User: The target is a DUF6455 family protein from Phyllobacteriaceae, possibly a single domain of it.

Target sequence: MKFQNFISRIDRHADLFNKMTEKLGVREDLADMNNVGPVSRRAALRCLSCANADDCENWLDKRTEPEEAPSYCRNRGLFARLKAAHPLHQE

Starting nanobody, numbered sequentially along the chain: QVQLVESGGGLVQPGGSLRLSCAASRSIFMFRIMGWYRQAPGKERESVASHRYIGSTKYADSVKGRFTISRDNAKNTVYLQMNSLKPEDTAVYYCTTSWGSSSPASWGQGTQVTVSS

Computed backbone of the complex, before any changes:
């Protein structure tokens, strides 16, 4: 595996994660967590180890404001907890 | 909300060096992109350098080989080392965060860099 391919894979997974948080409406909740550092590290490791990037990308492309992450997303639990606390439902 | 505060700007002669610092008010999620933009008088803002904590680093062609972006995660700080400065590098430099390859989501207040003999 070339070093550039490794970096490109990391960038792709990061972009997918960021799109997911945008579409789920949890970006600000995640950014404002008191313990964002440890949460960030664990969430990143889950996403970087994910084998479903193609499915994730296609899933995101077809949706504007999904209510929950797809079942295979290893960060599904984190996102669900953020949505439950998020004032998204007040808009 | 993340607050970004730049420092390290000033007046320097051509060929000189400056190191800009950007302190973030809290930890930045490691998938976010931190970067530097600049705006010279009468011109639009332009990207200078960007860096994802674990991922790619990008530079504008006009600064490649002269500028280096780096970070100290323990201090929530991003740096821009600017060497071999030229008068055309004169601008207000802004620290930024982004969620992707598009426009930055957050901006600092800026720090003035003036390169003049």
């Amino acid at each position: 595996m070339k070093f550039q391919n490794f970096i490109s894979r990391i960038d792709r997974h990061a972009d997918l994660f960021n799109k997911m948080t945008e579409k789920l409406g949890v970006r600000e909740d995640l950014a404002d967590m008191n313990n964002v550092g440890p949460v960030s590290r664990r969430a990143a490791l889950r996403c970087l180890s994910c084998a479903n990037a193609d499915d994730c990308e296609n899933w995101l492309d077809k949706r504007t404001e999904p209510e929950e992450a797809p079942s295979y997303c290893r960060n599904r639990g984190l996102f669900a907890r953020l949505k439950a606390a998020h004032p998204l439902h007040q808009e | 909300q993340v607050q970004l505060v730049e420092s390290g700007g000033g007046l320097v002669q051509p060929g000189g060096s400056l190191r800009l610092s950007c302190a973030a008010s809290r930890s930045i999620f490691m998938f976010r992109i931190m970067g530097w933009y600049r705006q010279a008088p009468g011109k639009e803002r332009e990207s200078v350098a960007s860096h994802r904590y674990i991922g790619s680093t990008k530079y504008a062609d006009s600064v490649k080989g002269r500028f280096t972006i780096s970070r100290d995660n323990a201090k929530n700080t991003v740096y821009l080392q600017m060497n071999s400065l030229k008068p055309e590098d004169t601008a207000v430099y802004y620290c930024t965060t982004s969620w992707g390859s598009s426009s930055p989501a957050s901006w600092g207040q800026g720090t003035q860099v003036t390169v003049s003999s």

Expert: None of these binders has been made or tested, so every structure and binding effect here is a prediction.

User: If R26T is made in the binder's CDR1, would you call the result a stronger or weaker binder?

Expert: Weaker, by prediction. The binder's Arg26 forms a salt bridge with the target's Asp32. Threonine is short and uncharged and makes no steady contact, so the lost charge pair probably explains the drop.

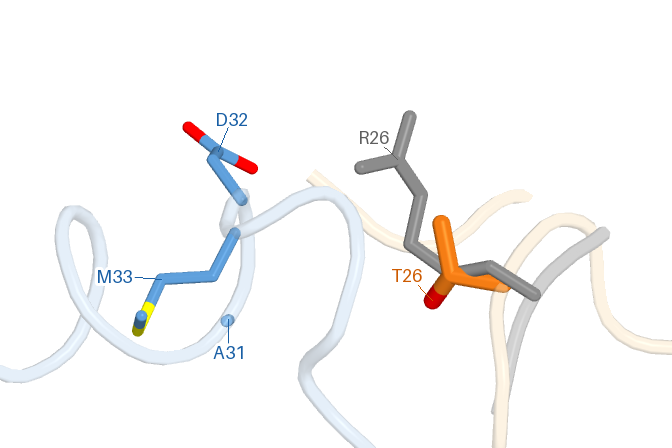
R26T beside the target's Ala31, Asp32 and Met33, with the old side chain gray, the new one orange and target residues blue. Here and below, any dashes link polar atoms that lie close in one sampled model; only those that persist from model to model count as bonds in the text.

User: Sort R26P into one of three bins: stronger binder, weaker binder, or no change.

Expert: Predicted weaker binder. Proline also gives up the salt bridge to the target's Asp32 and finds nothing in return. It restricts the backbone too, but the missing positive charge, shared with threonine, is the simpler explanation.

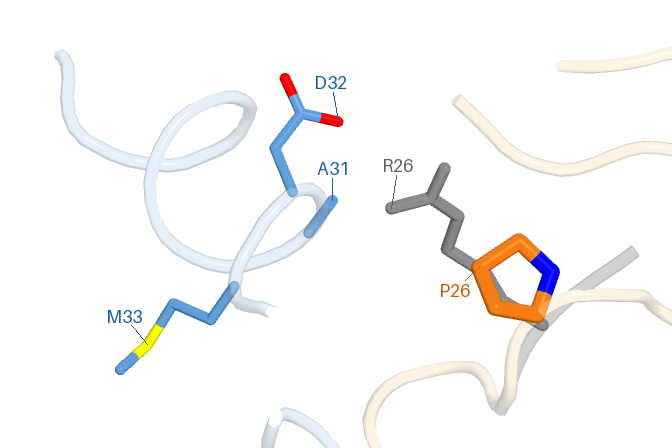
R26P near the target's Ala31, Asp32 and Met33.

User: Could M30I cost the binder some of its grip on the target?

Expert: No, the predicted grip stays about the same. Met30 in CDR1 lies against the target's Arg41 and Ala44. Isoleucine keeps Ala44 and loses Arg41, while its backbone hydrogen-bonds to the target's Ser40. The exchange seems even, and the starting nanobody remains the best design so far.

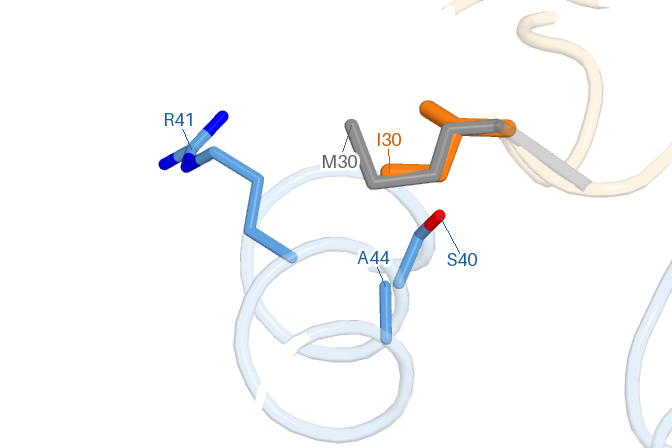
M30I with the target's Ser40, Arg41 and Ala44.

User: Would S56G, in CDR2, make a stronger or weaker binder?

Expert: Much weaker, in the prediction. The binder's Ser56 hydrogen-bonds to the target's Asp11 through both its backbone and its side chain. Glycine removes the hydroxyl and adds flexibility, which may unsettle that anchor. This candidate has no reliably placed complex, so its contacts can't be read.

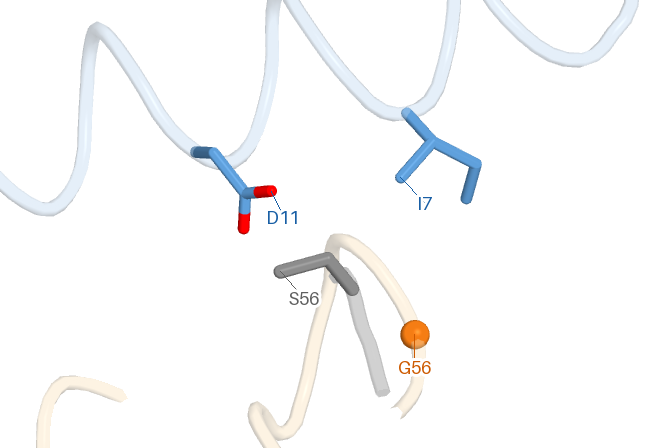
S56G laid onto the earlier design's pose, near the target's Ile7 and Asp11.

User: Which bin does S56R belong in: stronger, weaker, or no change?

Expert: Weaker, by a large predicted margin. Arginine forms a salt bridge with the target's Asp11 and rests against it and Ile7, but both of serine's hydrogen bonds disappear. The binder's Tyr53 gains contact with the target's Ile10, while its Arg52 leaves the target's Ala14. Opposite charge apparently can't replace well-placed hydrogen bonds here.

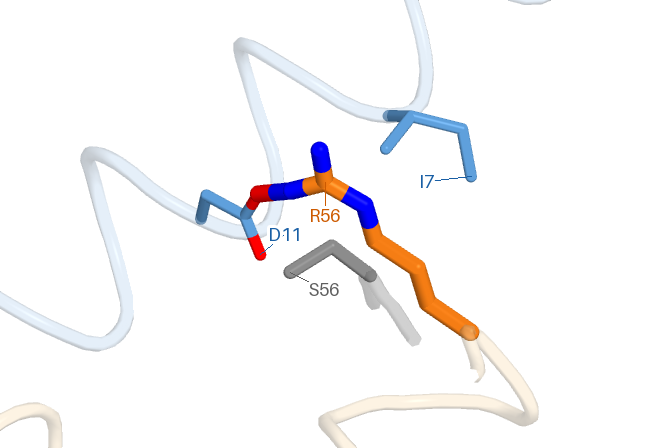
S56R with the target's Ile7 and Asp11.

User: Could R32Q, in CDR1, loosen the binder's grip?

Expert: No, the predicted grip tightens. Neither arginine nor glutamine at this position touches the target steadily, and the one gain is between the binder's Met30 and the target's Ser40. The contacts don't really explain the improvement, though an indirect effect on the loop is possible. This candidate becomes the best design so far.

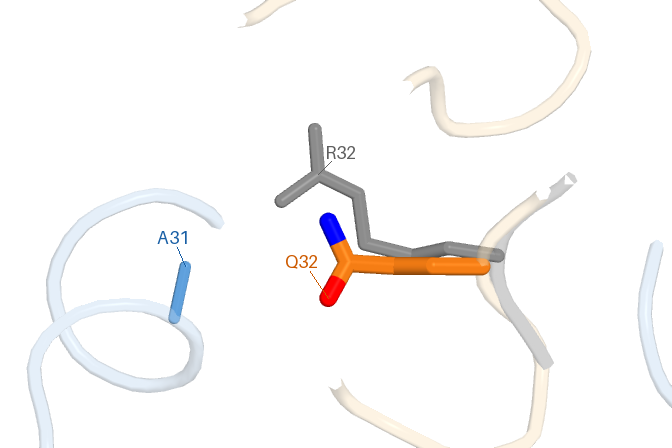
R32Q near the target's Ala31.

User: If F31I is added to that design, is the result stronger or weaker?

Expert: Far weaker, as modelled. Phe31 in CDR1 nestles among the target's Ala14, Phe17, Ala44, Cys47 and Leu48, and its backbone hydrogen-bonds to the target's Asn18. With isoleucine, the binder takes a different pose and this position has no lasting contact. The largely nonpolar pocket seems to need phenylalanine's particular shape.

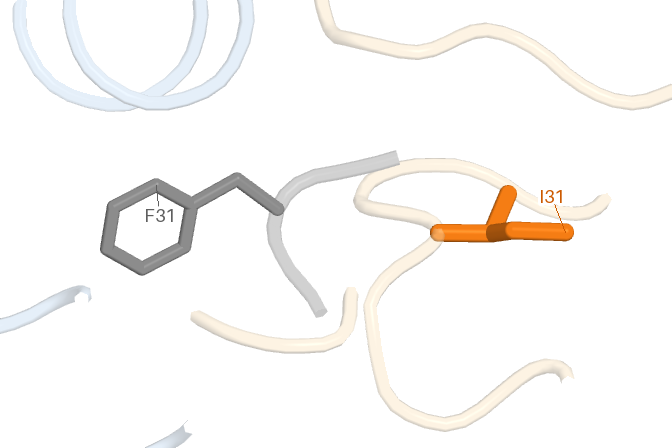
F31I with the old binder laid onto the new pose, where no target residue is close enough to draw.

User: How would you sort F29D: stronger, weaker, or no change?

Expert: Predicted weaker. Phe29 in CDR1 covers the target's Phe17, Leu30, Ser40 and Ala43. Aspartate only grazes Ser40, and the binder's Met30 loses its contact with that serine. A small, charged side chain is probably a poor match for this mostly hydrophobic patch.

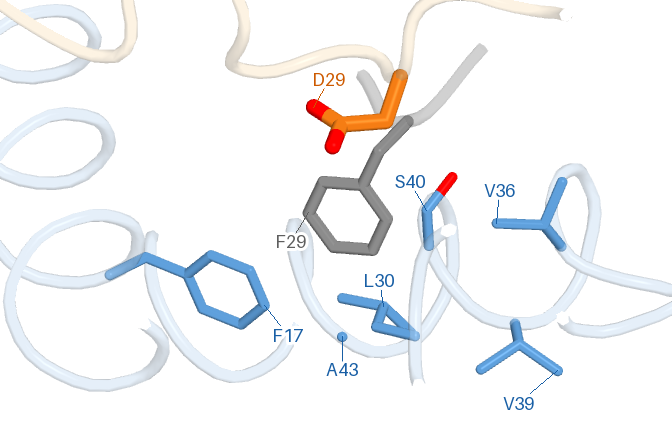
F29D with the target's Phe17, Leu30, Val36, Val39, Ser40 and Ala43.

User: Could F29W cost the binder some grip?

Expert: No, the computed grip tightens. Tryptophan keeps the target's Phe17, Leu30 and Ser40, gives up Ala43, and reaches Met33, Val36 and Val39. It also hydrogen-bonds to the backbone of the target's Leu30, using a ring NH that phenylalanine lacks, and the binder's Ser27 now meets the target's Val36. Wider coverage and the added bond likely explain the gain. The best design so far now carries F29W/R32Q.

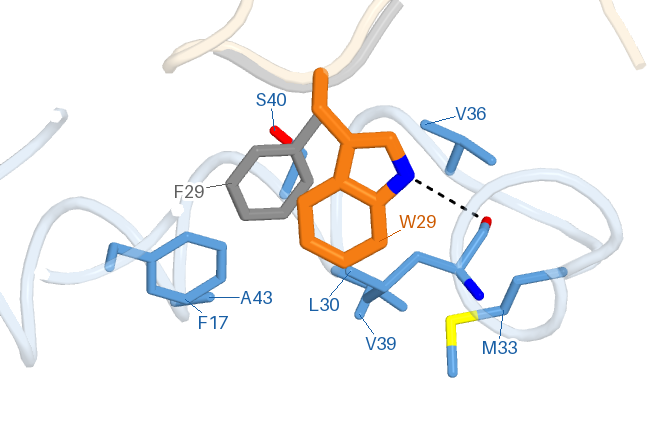
F29W with the target's Phe17, Leu30, Met33, Val36, Val39, Ser40 and Ala43.

User: With S56H on top of those, would you call the binder stronger or weaker?

Expert: Neither; its predicted binding is comparable to before. Histidine preserves both the backbone and side-chain hydrogen bonds to the target's Asp11, and also leans against it. That suggests the bonds matter more than small size. With no clear gain, the best design so far keeps Ser56.

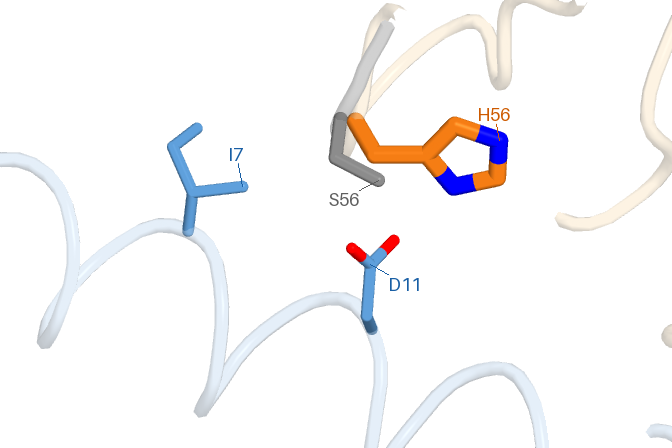
S56H with the target's Ile7 and Asp11.

User: Sort G55T, in CDR2, into stronger, weaker, or no change.

Expert: Weaker, the prediction says. The binder's Gly55 just brushes the target's Ile7, Ile10 and Asp11. Threonine settles against Ile10, but the binder's Ser56 loses its backbone hydrogen bond to Asp11, and its Met30 loses the target's Ser40. Glycine may provide the room or backbone shape that lines up its neighbor.

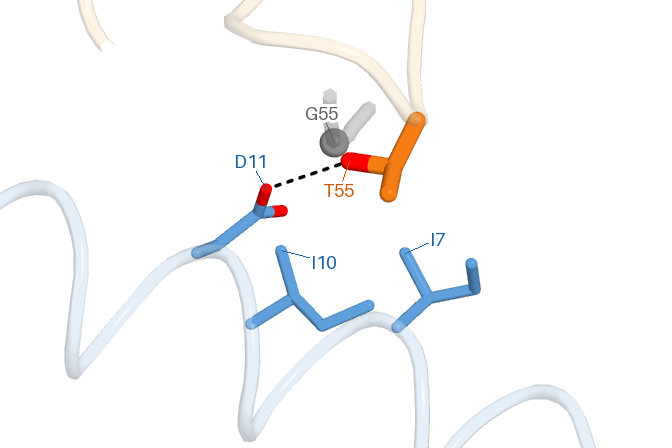
G55T with the target's Ile7, Ile10 and Asp11.

User: Could S56G loosen the grip now that F29W/R32Q is in place?

Expert: Yes, the predicted grip loosens, though less sharply than in the starting nanobody. Glycine scarcely reaches the target's Asp11, and both hydrogen bonds go. Elsewhere, the target's Glu28 gains hydrogen bonds with the binder's Gln1 and Arg26, plus a salt bridge with Arg26. These evidently don't make up for the lost anchor.

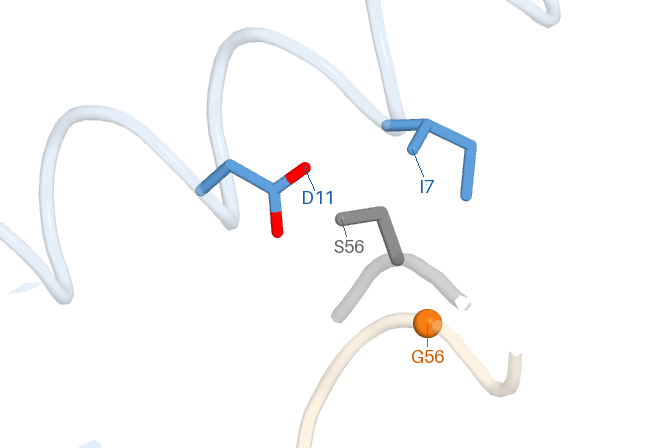
S56G near the target's Ile7 and Asp11.

User: Would R52I, also in CDR2, give a stronger or weaker binder?

Expert: A much weaker one, by prediction. The binder's Arg52 forms salt bridges with the target's Asp11 and Asp15 and lies against Ala14. Isoleucine merely touches Asp11. These two acids sit one helical turn apart, an arrangement that likely calls for a long, positively charged partner.

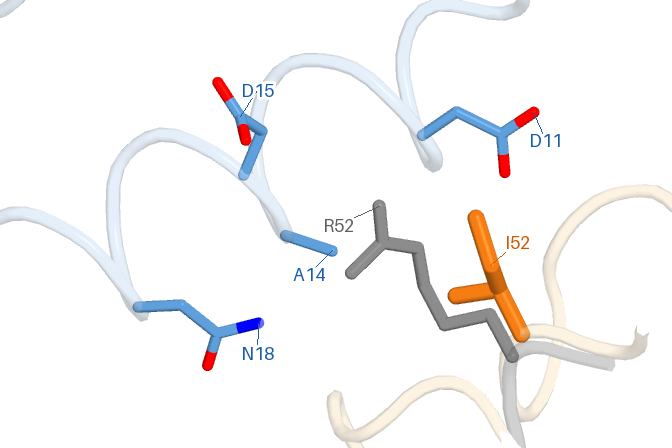
R52I with the target's Asp11, Ala14, Asp15 and Asn18.

User: Which bin takes W99E, in CDR3: stronger, weaker, or no change?

Expert: Weaker, and the predicted loss is large. The binder's Trp99 rests on the target's Asn18, Arg27 and Leu30, with a backbone hydrogen bond to Asn18. Glutamate still touches Asn18 and Arg27 and forms a salt bridge with the latter, but loses Leu30 and the hydrogen bond.

The binder's Trp29 also loses the target's Met33 and its bond to the Leu30 backbone, while the binder's Ser27 leaves the target's Val36. The broad ring at position 99 may therefore help seat CDR1 as well.

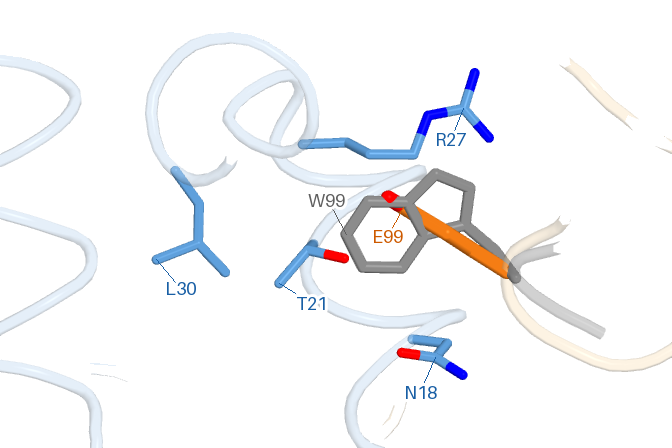
W99E with the target's Asn18, Thr21, Arg27 and Leu30.

User: Could G55D cost the binder some of its hold?

Expert: Yes, the modelled hold loosens greatly. Aspartate loses glycine's light contacts and makes no steady ones of its own. As with threonine, the binder's Ser56 loses its backbone bond to the target's Asp11, and here the binder's Trp29 also trades the target's Met33 for Ala43. A side chain again seems to disturb the loop, and repulsion from Asp11 may add to the cost.

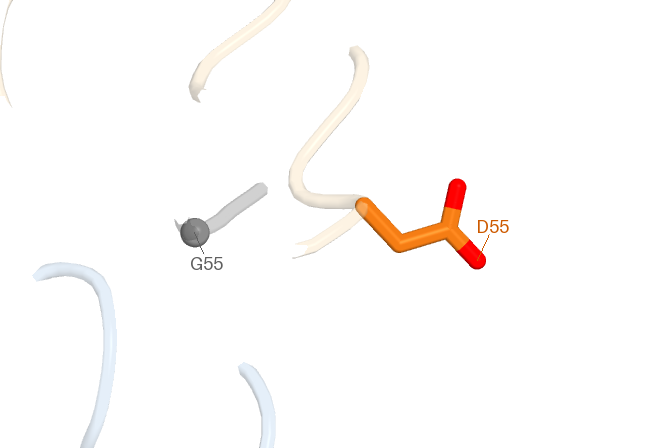
G55D with the old binder laid onto the new pose, where no target residue lies near enough to be shown.

User: If F31Y is made, would you expect a stronger or weaker binder?

Expert: Far weaker, in the prediction. Tyrosine adds only a hydroxyl, yet the pose changes, and the position loses both the pocket around the target's Phe17, Cys47 and Leu48 and the bond to Asn18. The pocket may have no room or polar partner for that hydroxyl. Together with isoleucine, this suggests that being hydrophobic or aromatic isn't enough without the right fit.

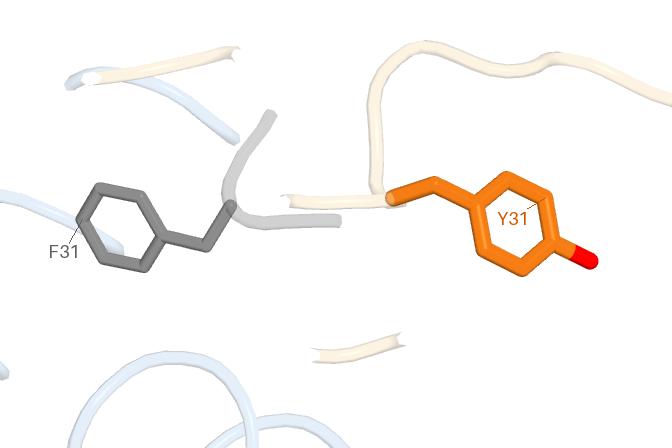
F31Y with the old binder laid onto the new pose, and no target residue within drawing range.

User: Sort W99I into stronger, weaker, or no change.

Expert: Predicted much weaker. No dependable pose emerges, so the new contacts are unknown. Isoleucine is hydrophobic but, like glutamate, probably too small to span the target's Asn18, Arg27 and Leu30 as tryptophan does.

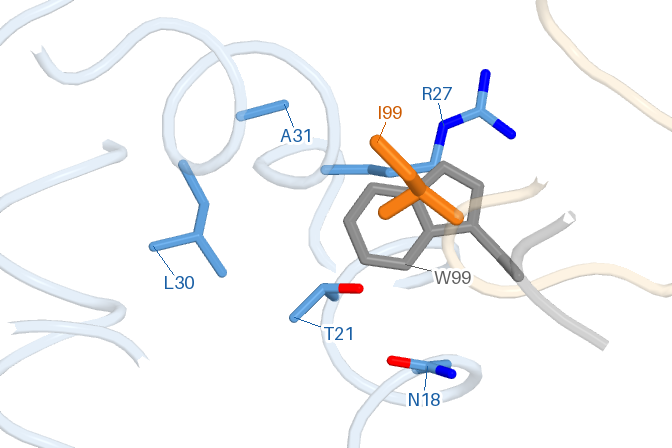
W99I with the target's Asn18, Thr21, Arg27, Leu30 and Ala31.

User: Which design is best overall?

Expert: The one carrying F29W/R32Q. It is predicted to bind far better than the starting nanobody, with a confidently modelled interface.

Final sequence: QVQLVESGGGLVQPGGSLRLSCAASRSIWMFQIMGWYRQAPGKERESVASHRYIGSTKYADSVKGRFTISRDNAKNTVYLQMNSLKPEDTAVYYCTTSWGSSSPASWGQGTQVTVSS

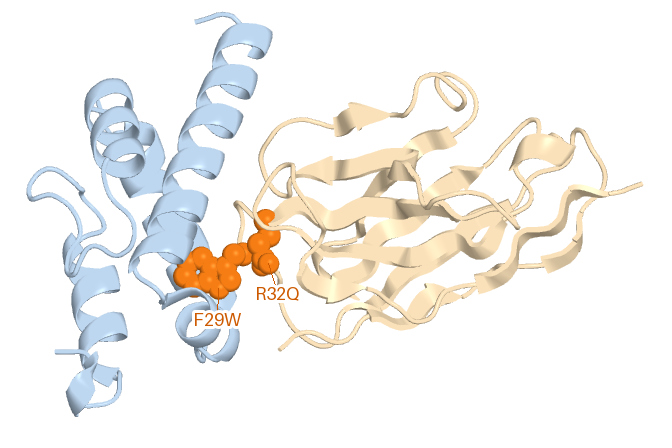
The whole final complex, with the target pale blue, the binder pale orange and the side chains changed by F29W/R32Q as orange spheres.

User: What does this target want from a binder?

Expert: The predictions favor three aromatic side chains on its mostly helical surface. The binder's Phe31 fills the pocket lined by the target's Ala14, Phe17, Ala44, Cys47 and Leu48. Its Trp29 covers the hydrophobic patch from the target's Phe17 and Leu30 to Val36 and Val39, and its Trp99 spans the target's Asn18, Arg27 and Leu30.

They also favor specific partners for the target's acids: the binder's Arg52 for Asp11 and Asp15, its Arg26 for Asp32, and serine or histidine at position 56 to hydrogen-bond with Asp11. Glycine is preferred at binder position 55, methionine and isoleucine do about equally at 30, and glutamine outperforms arginine at 32 for reasons that remain unclear.

They argue against swapping those aromatics for smaller or acidic residues, adding a hydroxyl to Phe31, removing the charge of Arg26 or Arg52, or putting a side chain at position 55. They also disfavor trading established hydrogen bonds and packing for a new salt bridge, which lowers predicted binding at both binder positions 56 and 99.